User: The target is a response regulatory domain-containing protein from Undibacterium: MLNSFELTHVNIIGSDEYERAVLGLVLGARAYRVRSFSSLDEFTLPRREAGDTCALLALSWRDLDYGMTLQRIRQISLYMPVLLLSDQVYYHRLAAALESDHVSVLIRPVQKDALLRSIQRTIHAWLESEIA

The starting design is an 80-residue minibinder: MSEKEIRKKLRYMLKKLEEMDKDSVEETADEFLDILADMKGRFFRVLKEFAKLLKKYKKNPERVAYAKKNIRSEIEDYLQ

Predicted structure:
Amino acid sequence: MLNSFELTHVNIIGSDEYERAVLGLVLGARAYRVRSFSSLDEFTLPRREAGDTCALLALSWRDLDYGMTLQRIRQISLYMPVLLLSDQVYYHRLAAALESDHVSVLIRPVQKDALLRSIQRTIHAWLESEIA
Amino acid sequence: MSEKEIRKKLRYMLKKLEEMDKDSVEETADEFLDILADMKGRFFRVLKEFAKLLKKYKKNPERVAYAKKNIRSEIEDYLQ
């Protein structure tokens, strides 16, 4: 049994219930502990969790155009690695705006293997930055 | 149920998934749920939930295609 994965939390944040459900199932098959939130406003930063955590942001284009959204993403990235799912047309703008070691941007549609590798990579990078 | 029987049923599910069209989504999903009913474990619970999503969104071609892609991927990973 992969106990470290069972302790890894993924906070899925996004307005599309179907997308959150599919992402949650993909991650749940790998024993990730999934929490699901319909908006950034509903998401609260955890005070303490056993094990590793990350935020998986599946935001709409409307959410991304809201001026405070990028600041909120940067705030979250101070506490956990962030993986942001973006449509291709917005990728370059988001990558430039979120120049951070702890915010990674993936282009939709996201292949299952790419999502899983990115979560592992971003958590690994986060842990390395905490040691150093 | 033996691992050999499970793998045989999963291969059958892949075949049915590739044969599925817009008019057979619900029937395919129901068949998957019947097949999976006796299978225990996290992987099979996830497949059951994907089948339920297929059925819930049966009239939305984009969502059906996305669920199909994920079901195929999960089964193929199991079968290696």
């Amino acid at each position: 049994m992969l106990n470290s994965f069972e302790l890894t939390h993924v906070n899925i944040i996004g307005s599309d219930e179907y997308e959150r459900a599919v992402l949650g199932l993909v991650l749940g098959a790998r024993a990730y502990r999934v929490r699901s939130f319909s908006s950034l406003d509903e998401f609260t930063l955890p005070r303490r969790e056993a094990g590793d955590t990350c935020a998986l942001l599946a935001l709409s284009w409307r959410d991304l155009d809201y001026g405070m959204t990028l600041q909120r993403i940067r705030q979250i990235s101070l506490y956990m690695p962030v993986l942001l799912l973006s449509d291709q047309v917005y990728y370059h703008r988001l990558a430039a705006a979120l120049e951070s070691d702890h915010v990674s941007v993936l282009i939709r549609p996201v292949q299952k293997d790419a999502l899983l590798r990115s979560i592992q990579r971003t958590i690994h990078a986060w842990l390395e930055s905490e040691i150093a | 149920m033996s691992e050999k029987e499970i793998r045989k049923k999963l291969r059958y599910m892949l075949k049915k998934l590739e044969e599925m069209d817009k008019d057979s989504v619900e029937e395919t999903a129901d068949e998957f749920l019947d097949i999976l009913a006796d299978m225990k474990g996290r992987f099979f619970r996830v497949l059951k939930e994907f089948a339920k999503l297929l059925k819930k969104y049966k009239k939305n071609p984009e969502r059906v295609a996305y669920a199909k892609k994920n079901i195929r991927s999960e089964i193929e990973d199991y079968l290696q």

How does it sit on the target?

Expert: This helical binder has no reliably predicted position there. All structures and effects discussed here are computed, and none is measured.

User: The first round pairs R42M and Y57R in binder helix 3, where neither residue has a defined contact. How does binding compare with the start?

Expert: It is predicted to be worse. The variant also lacks a dependable pose, so contacts cannot explain why. The start remains the template, the best design so far.

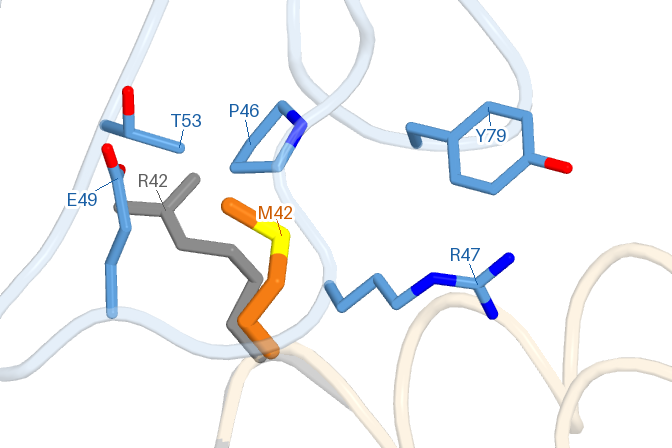
R42M near target P46, R47, E49, T53 and Y79, with the old binder laid onto the new pose, the old side chain gray, the new one orange and target residues blue. These views use one predicted model apiece and draw its polar contacts as dashes; the text goes by what most predictions agree on, which may be fewer bonds.

User: N70 in helix 4 has no defined partner either. Is N70I good or bad for binding?

Expert: Very good, by prediction, and it becomes the template. The binder now settles into a pose, with I70 just grazing target V22 and V26. Removing a polar amide beside these valines may make the hydrophobic patch easier to bury, though such light contact hardly explains the whole gain.

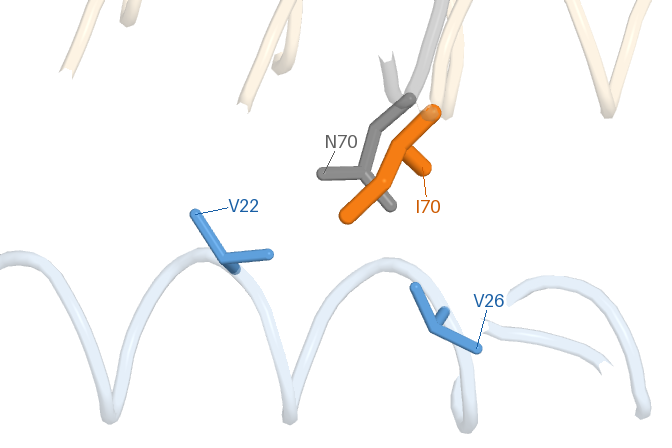
N70I with target V22 and V26.

User: In helix 3, R42 now rests on target A29 and A31, and L53 on A21, V22 and L25. Is R42S with L53P an upgrade?

Expert: No, a large predicted downgrade, and the pose becomes uncertain again. Proline is the likelier cause, since it disrupts helices and replaces a well-packed leucine, but neither mutation is tested alone.

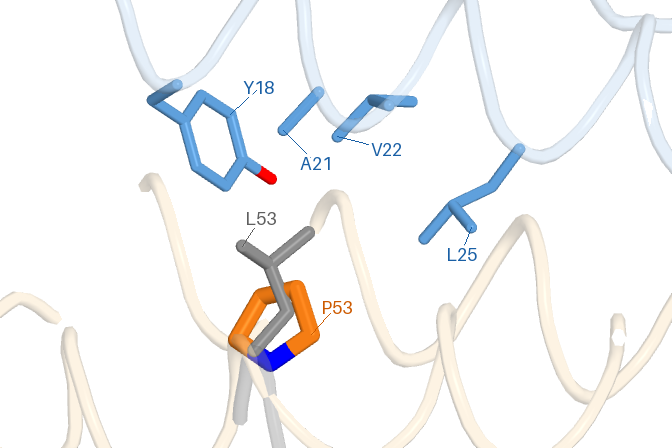
L53P with target Y18, A21, V22 and L25, the variant laid onto the earlier design's pose.

User: A67 in helix 4 makes a backbone hydrogen bond to target Y18. What happens with A67T?

Expert: Predicted binding improves, and the template takes T67. Threonine hydrogen-bonds to Y18, and its small, hydroxyl-bearing side chain probably suits the tyrosine's polar tip.

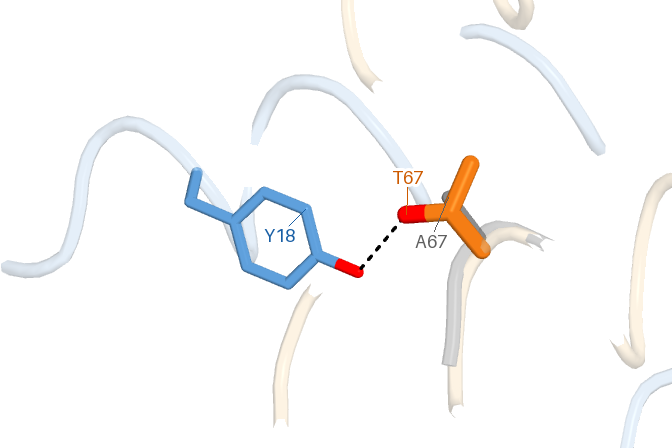
A67T with target Y18.

User: K9 in helix 1 has no lasting target contact. E74 in helix 4 forms salt bridges with target R30 and K112 and lies against K112. Do K9G and E74F make the binder stickier?

Expert: Yes, stickier in the model, and both join the template. G9 stays off the interface, while F74 packs against target V26, A29 and K112. The salt bridges go, as does binder S73's backbone hydrogen bond to K112. Burying an aromatic ring plausibly outweighs those losses, although K9G's share cannot be separated.

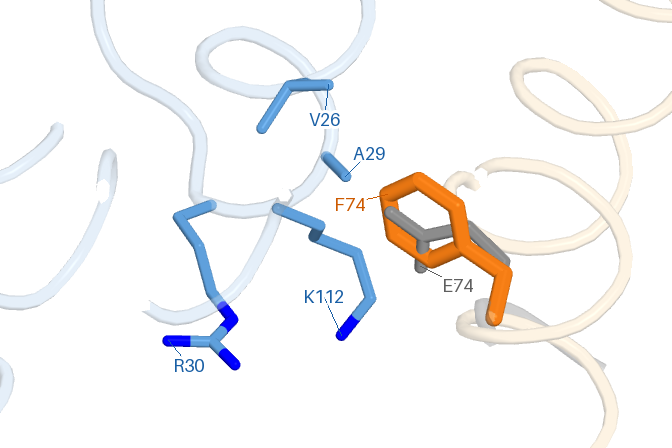
E74F with target V26, A29, R30 and K112.

User: Y57 in helix 3 leans on target Y18. Does the Y57F variant bind less or more avidly than the template?

Expert: About equally avidly, as predicted, so Y57 stays. Phenylalanine keeps the Y18 contact, suggesting the hydroxyl adds little.

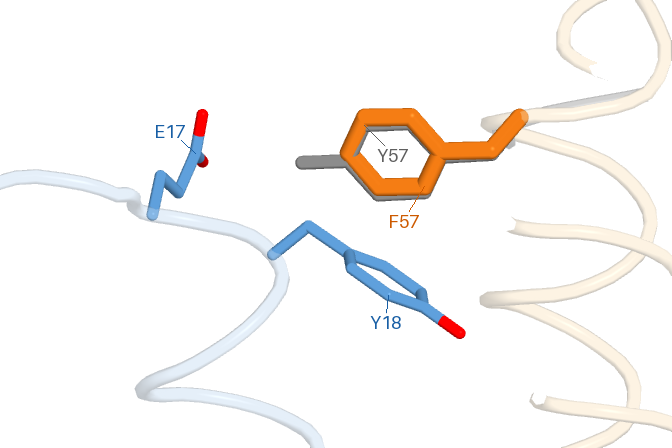
Y57F with target E17 and Y18.

User: Y66 in helix 4 touches target Y18 and V110 and hydrogen-bonds to the V110 backbone. How does Y66R compare with the template?

Expert: It is expected to bind comparably and is not kept. Arginine retains only the Y18 packing, so the link to the V110 loop looks dispensable.

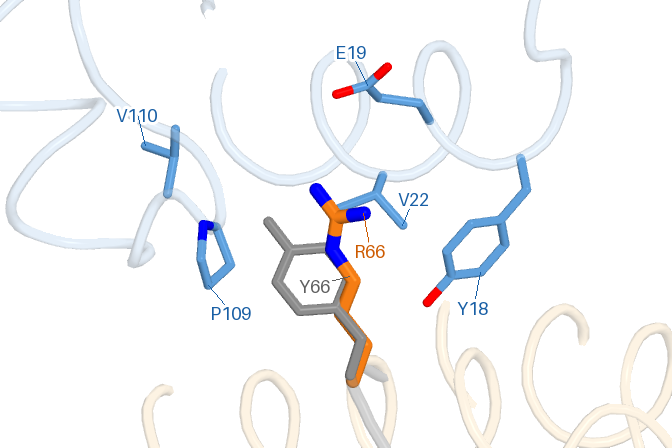
Y66R with target Y18, E19, V22, P109 and V110.

User: S73 in helix 4 hydrogen-bonds to target K112 and nestles against it. Is S73F good or bad?

Expert: Bad for predicted binding, so S73 stays. F73 finds no stable partner, and binder Y66 and F74 lose their packing on target V110 and V26. Binder D77 moves away from target D113, and binder R42 gains a salt bridge with target E6. The bulky ring may shift the binder while sacrificing a useful hydrogen bond.

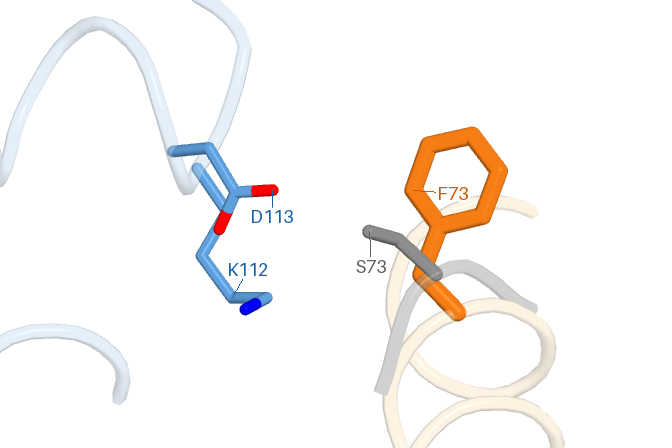
S73F with target K112 and D113.

User: R63 in helix 4 has a salt bridge with target D16, plus packing and a backbone hydrogen bond with Y18. Is R63Y an upgrade?

Expert: More of a predicted sidegrade, leaving the template unchanged. Tyrosine preserves the Y18 contacts and hydrogen-bonds to D16, so a neutral donor apparently can stand in for the charge.

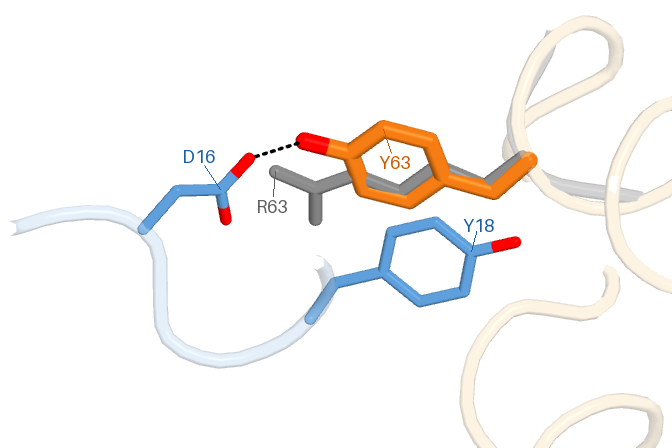
R63Y with target D16 and Y18.

User: Back at Y57, which rests on target Y18, what happens with Y57V?

Expert: Computed binding is roughly unchanged, and Y57 remains. Valine still reaches Y18. Binder Y66 picks up target V22, while binder K56 loses its salt bridge with target E17. A ring seems unnecessary at 57.

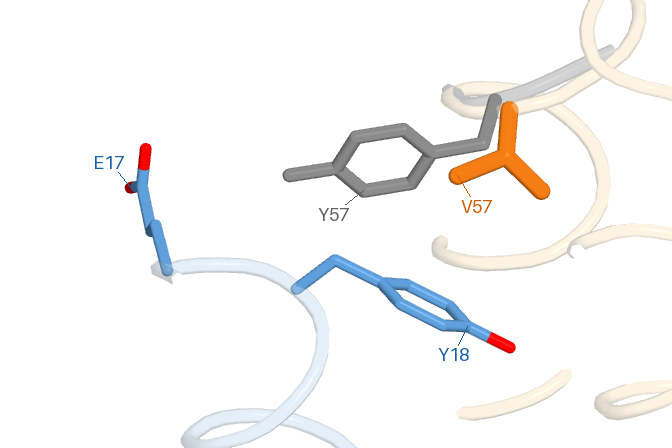
Y57V with target E17 and Y18.

User: R42 lies across target A29 and A31. Does R42L make the binder stickier?

Expert: No, about equally sticky in the model, so it is set aside. Leucine touches only A29, suggesting that neither the charge nor the reach to A31 matters much.

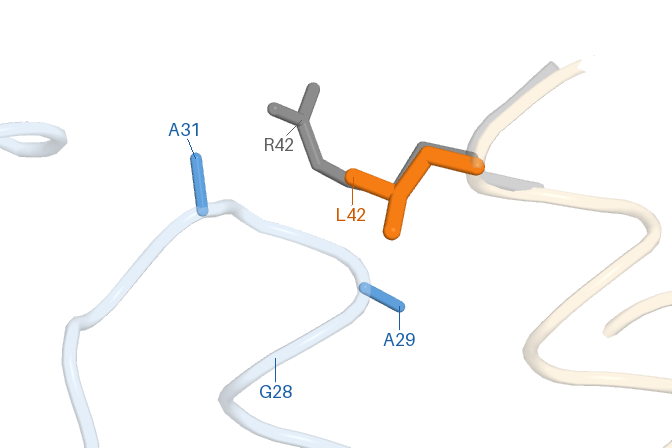
R42L with target G28, A29 and A31.

User: D77 in helix 4 forms a salt bridge with target K112 but sits near the like-charged D113. Does D77W bind less or more avidly?

Expert: Less avidly, the prediction says, so D77 stays. Tryptophan makes no persistent contact, and binder S73 stops packing against K112. Any relief from repulsion apparently fails to repay the weakened hold on that lysine.

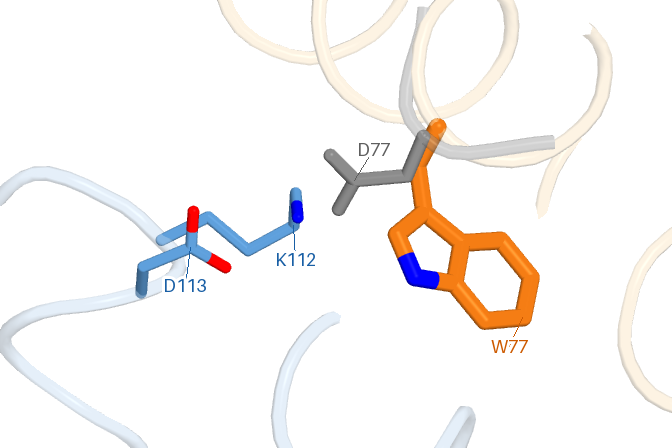
D77W with target K112 and D113.

User: E49 in helix 3 lies against target L25. How does E49D compare with the template?

Expert: Its predicted binding is comparable, and E49 is retained. The shorter aspartate still touches L25, so length seems to matter little here.

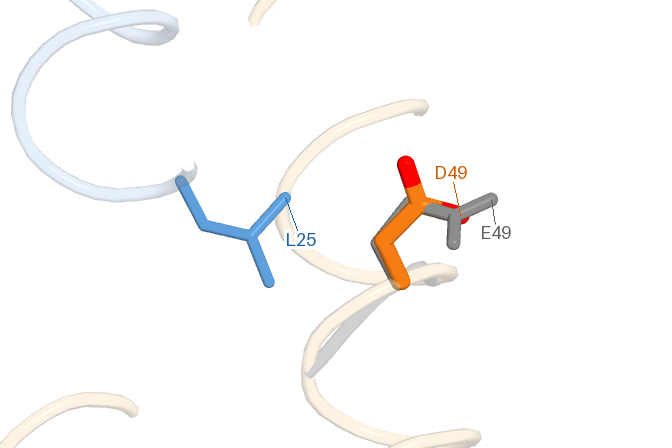
E49D with target L25.

User: With R42 on target A29 and A31 and E49 on L25, is combining R42I and E49G good or bad?

Expert: Neither, by prediction, and the template stands. I42 keeps only A29, and G49 scarcely brushes L25. Both positions probably lie at the forgiving rim of the interface.

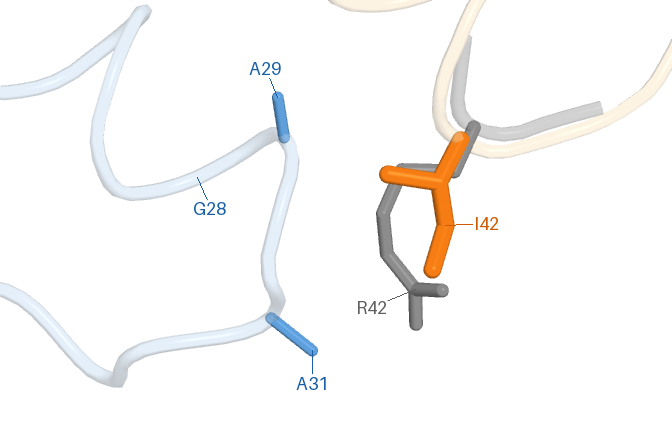
R42I with target G28, A29 and A31.

User: F32 in helix 2 has no regular contact with the target. Is F32L an upgrade?

Expert: No, a sidegrade in the model, and it is not adopted. Leucine also stays clear of the target, as fits a conservative swap away from the interface.

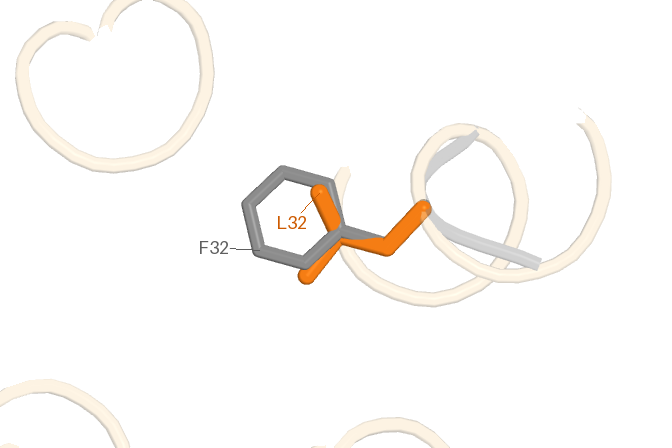
F32L, with no target residue close enough to be drawn.

User: Y66 spans target Y18 and V110. What happens if we go with Y66L?

Expert: Predicted binding barely moves, so Y66 remains. Like arginine, leucine keeps Y18 and gives up V110, again suggesting that the loop contact is optional.

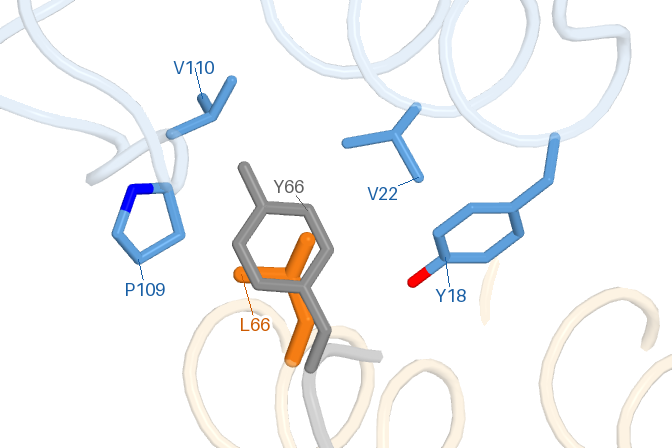
Y66L with target Y18, V22, P109 and V110.

User: In helix 3, F50 covers target V22 and L25, and L53 covers A21, V22 and L25. Do F50H and L53F make the binder stickier?

Expert: No, far less sticky by prediction, and both are dropped. H50 loses V22, while F53 keeps leucine's partners. Binder Y66 gains target V22 and P109, and binder I70 presses more closely on V26, yet these do not compensate. A polar histidine may suit this greasy patch poorly, or the larger F53 may crowd it. The pair cannot tell us which.

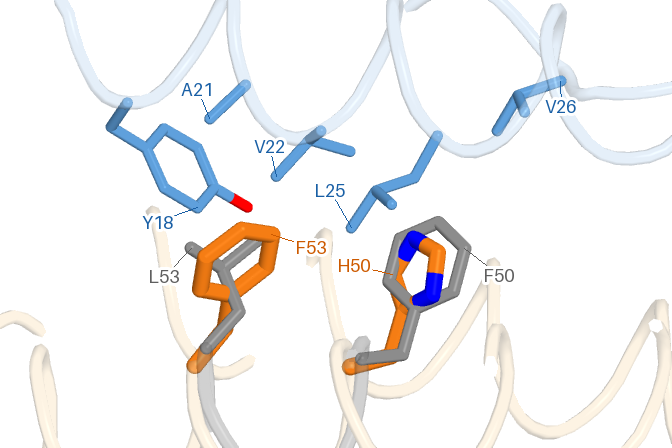
L53F and F50H with target Y18, A21, V22, L25 and V26.

User: Y66 packs against target Y18 and V110 and bonds to the V110 backbone. Does Y66N bind less or more avidly?

Expert: It is expected to bind equally avidly, so the template holds. Asparagine trades those contacts for a hydrogen bond to Y18. Charged, aliphatic and polar replacements all seem acceptable here, and each still reaches Y18.

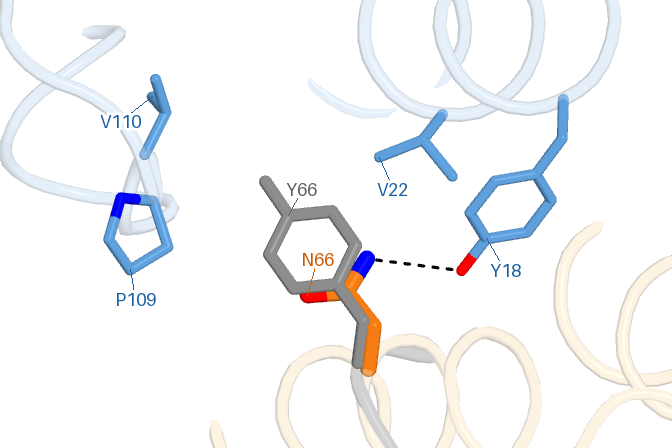
Y66N with target Y18, V22, P109 and V110.

User: Which design comes out best overall?

Expert: The one carrying K9G, A67T, N70I and E74F, with a confidently modelled interface and far better predicted binding than the start: MSEKEIRKGLRYMLKKLEEMDKDSVEETADEFLDILADMKGRFFRVLKEFAKLLKKYKKNPERVAYTKKIIRSFIEDYLQ

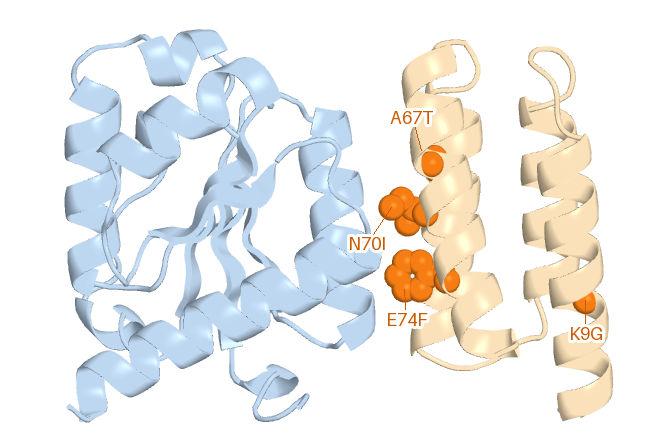
The whole final complex, with the target pale blue, the binder pale orange and side chains that differ from the start as orange spheres.

User: What does this target want from a binder?

Expert: The predictions favor hydrophobic cover, from binder helices 3 and 4, over target A21, V22, L25, V26 and A29. Binder V46, F50, L53 and F74 supply it, though V46 is never varied and the others change only in paired mutations. Isoleucine at 70 is strongly favored over asparagine, even though it is not among the final design's firm contacts.

Around that patch, the predictions favor compact polar side chains: binder T67 for target Y18, and binder S73 and D77 for target K112. Binder position 63 accepts either arginine or tyrosine as a partner for target D16, and positions 42, 49, 57 and 66 tolerate several substitutions without a gain.

They argue against bulky aromatics at binder 73 and 77. With less certainty about the individual culprits, they also argue against proline at 53, and against histidine at 50 together with phenylalanine at 53.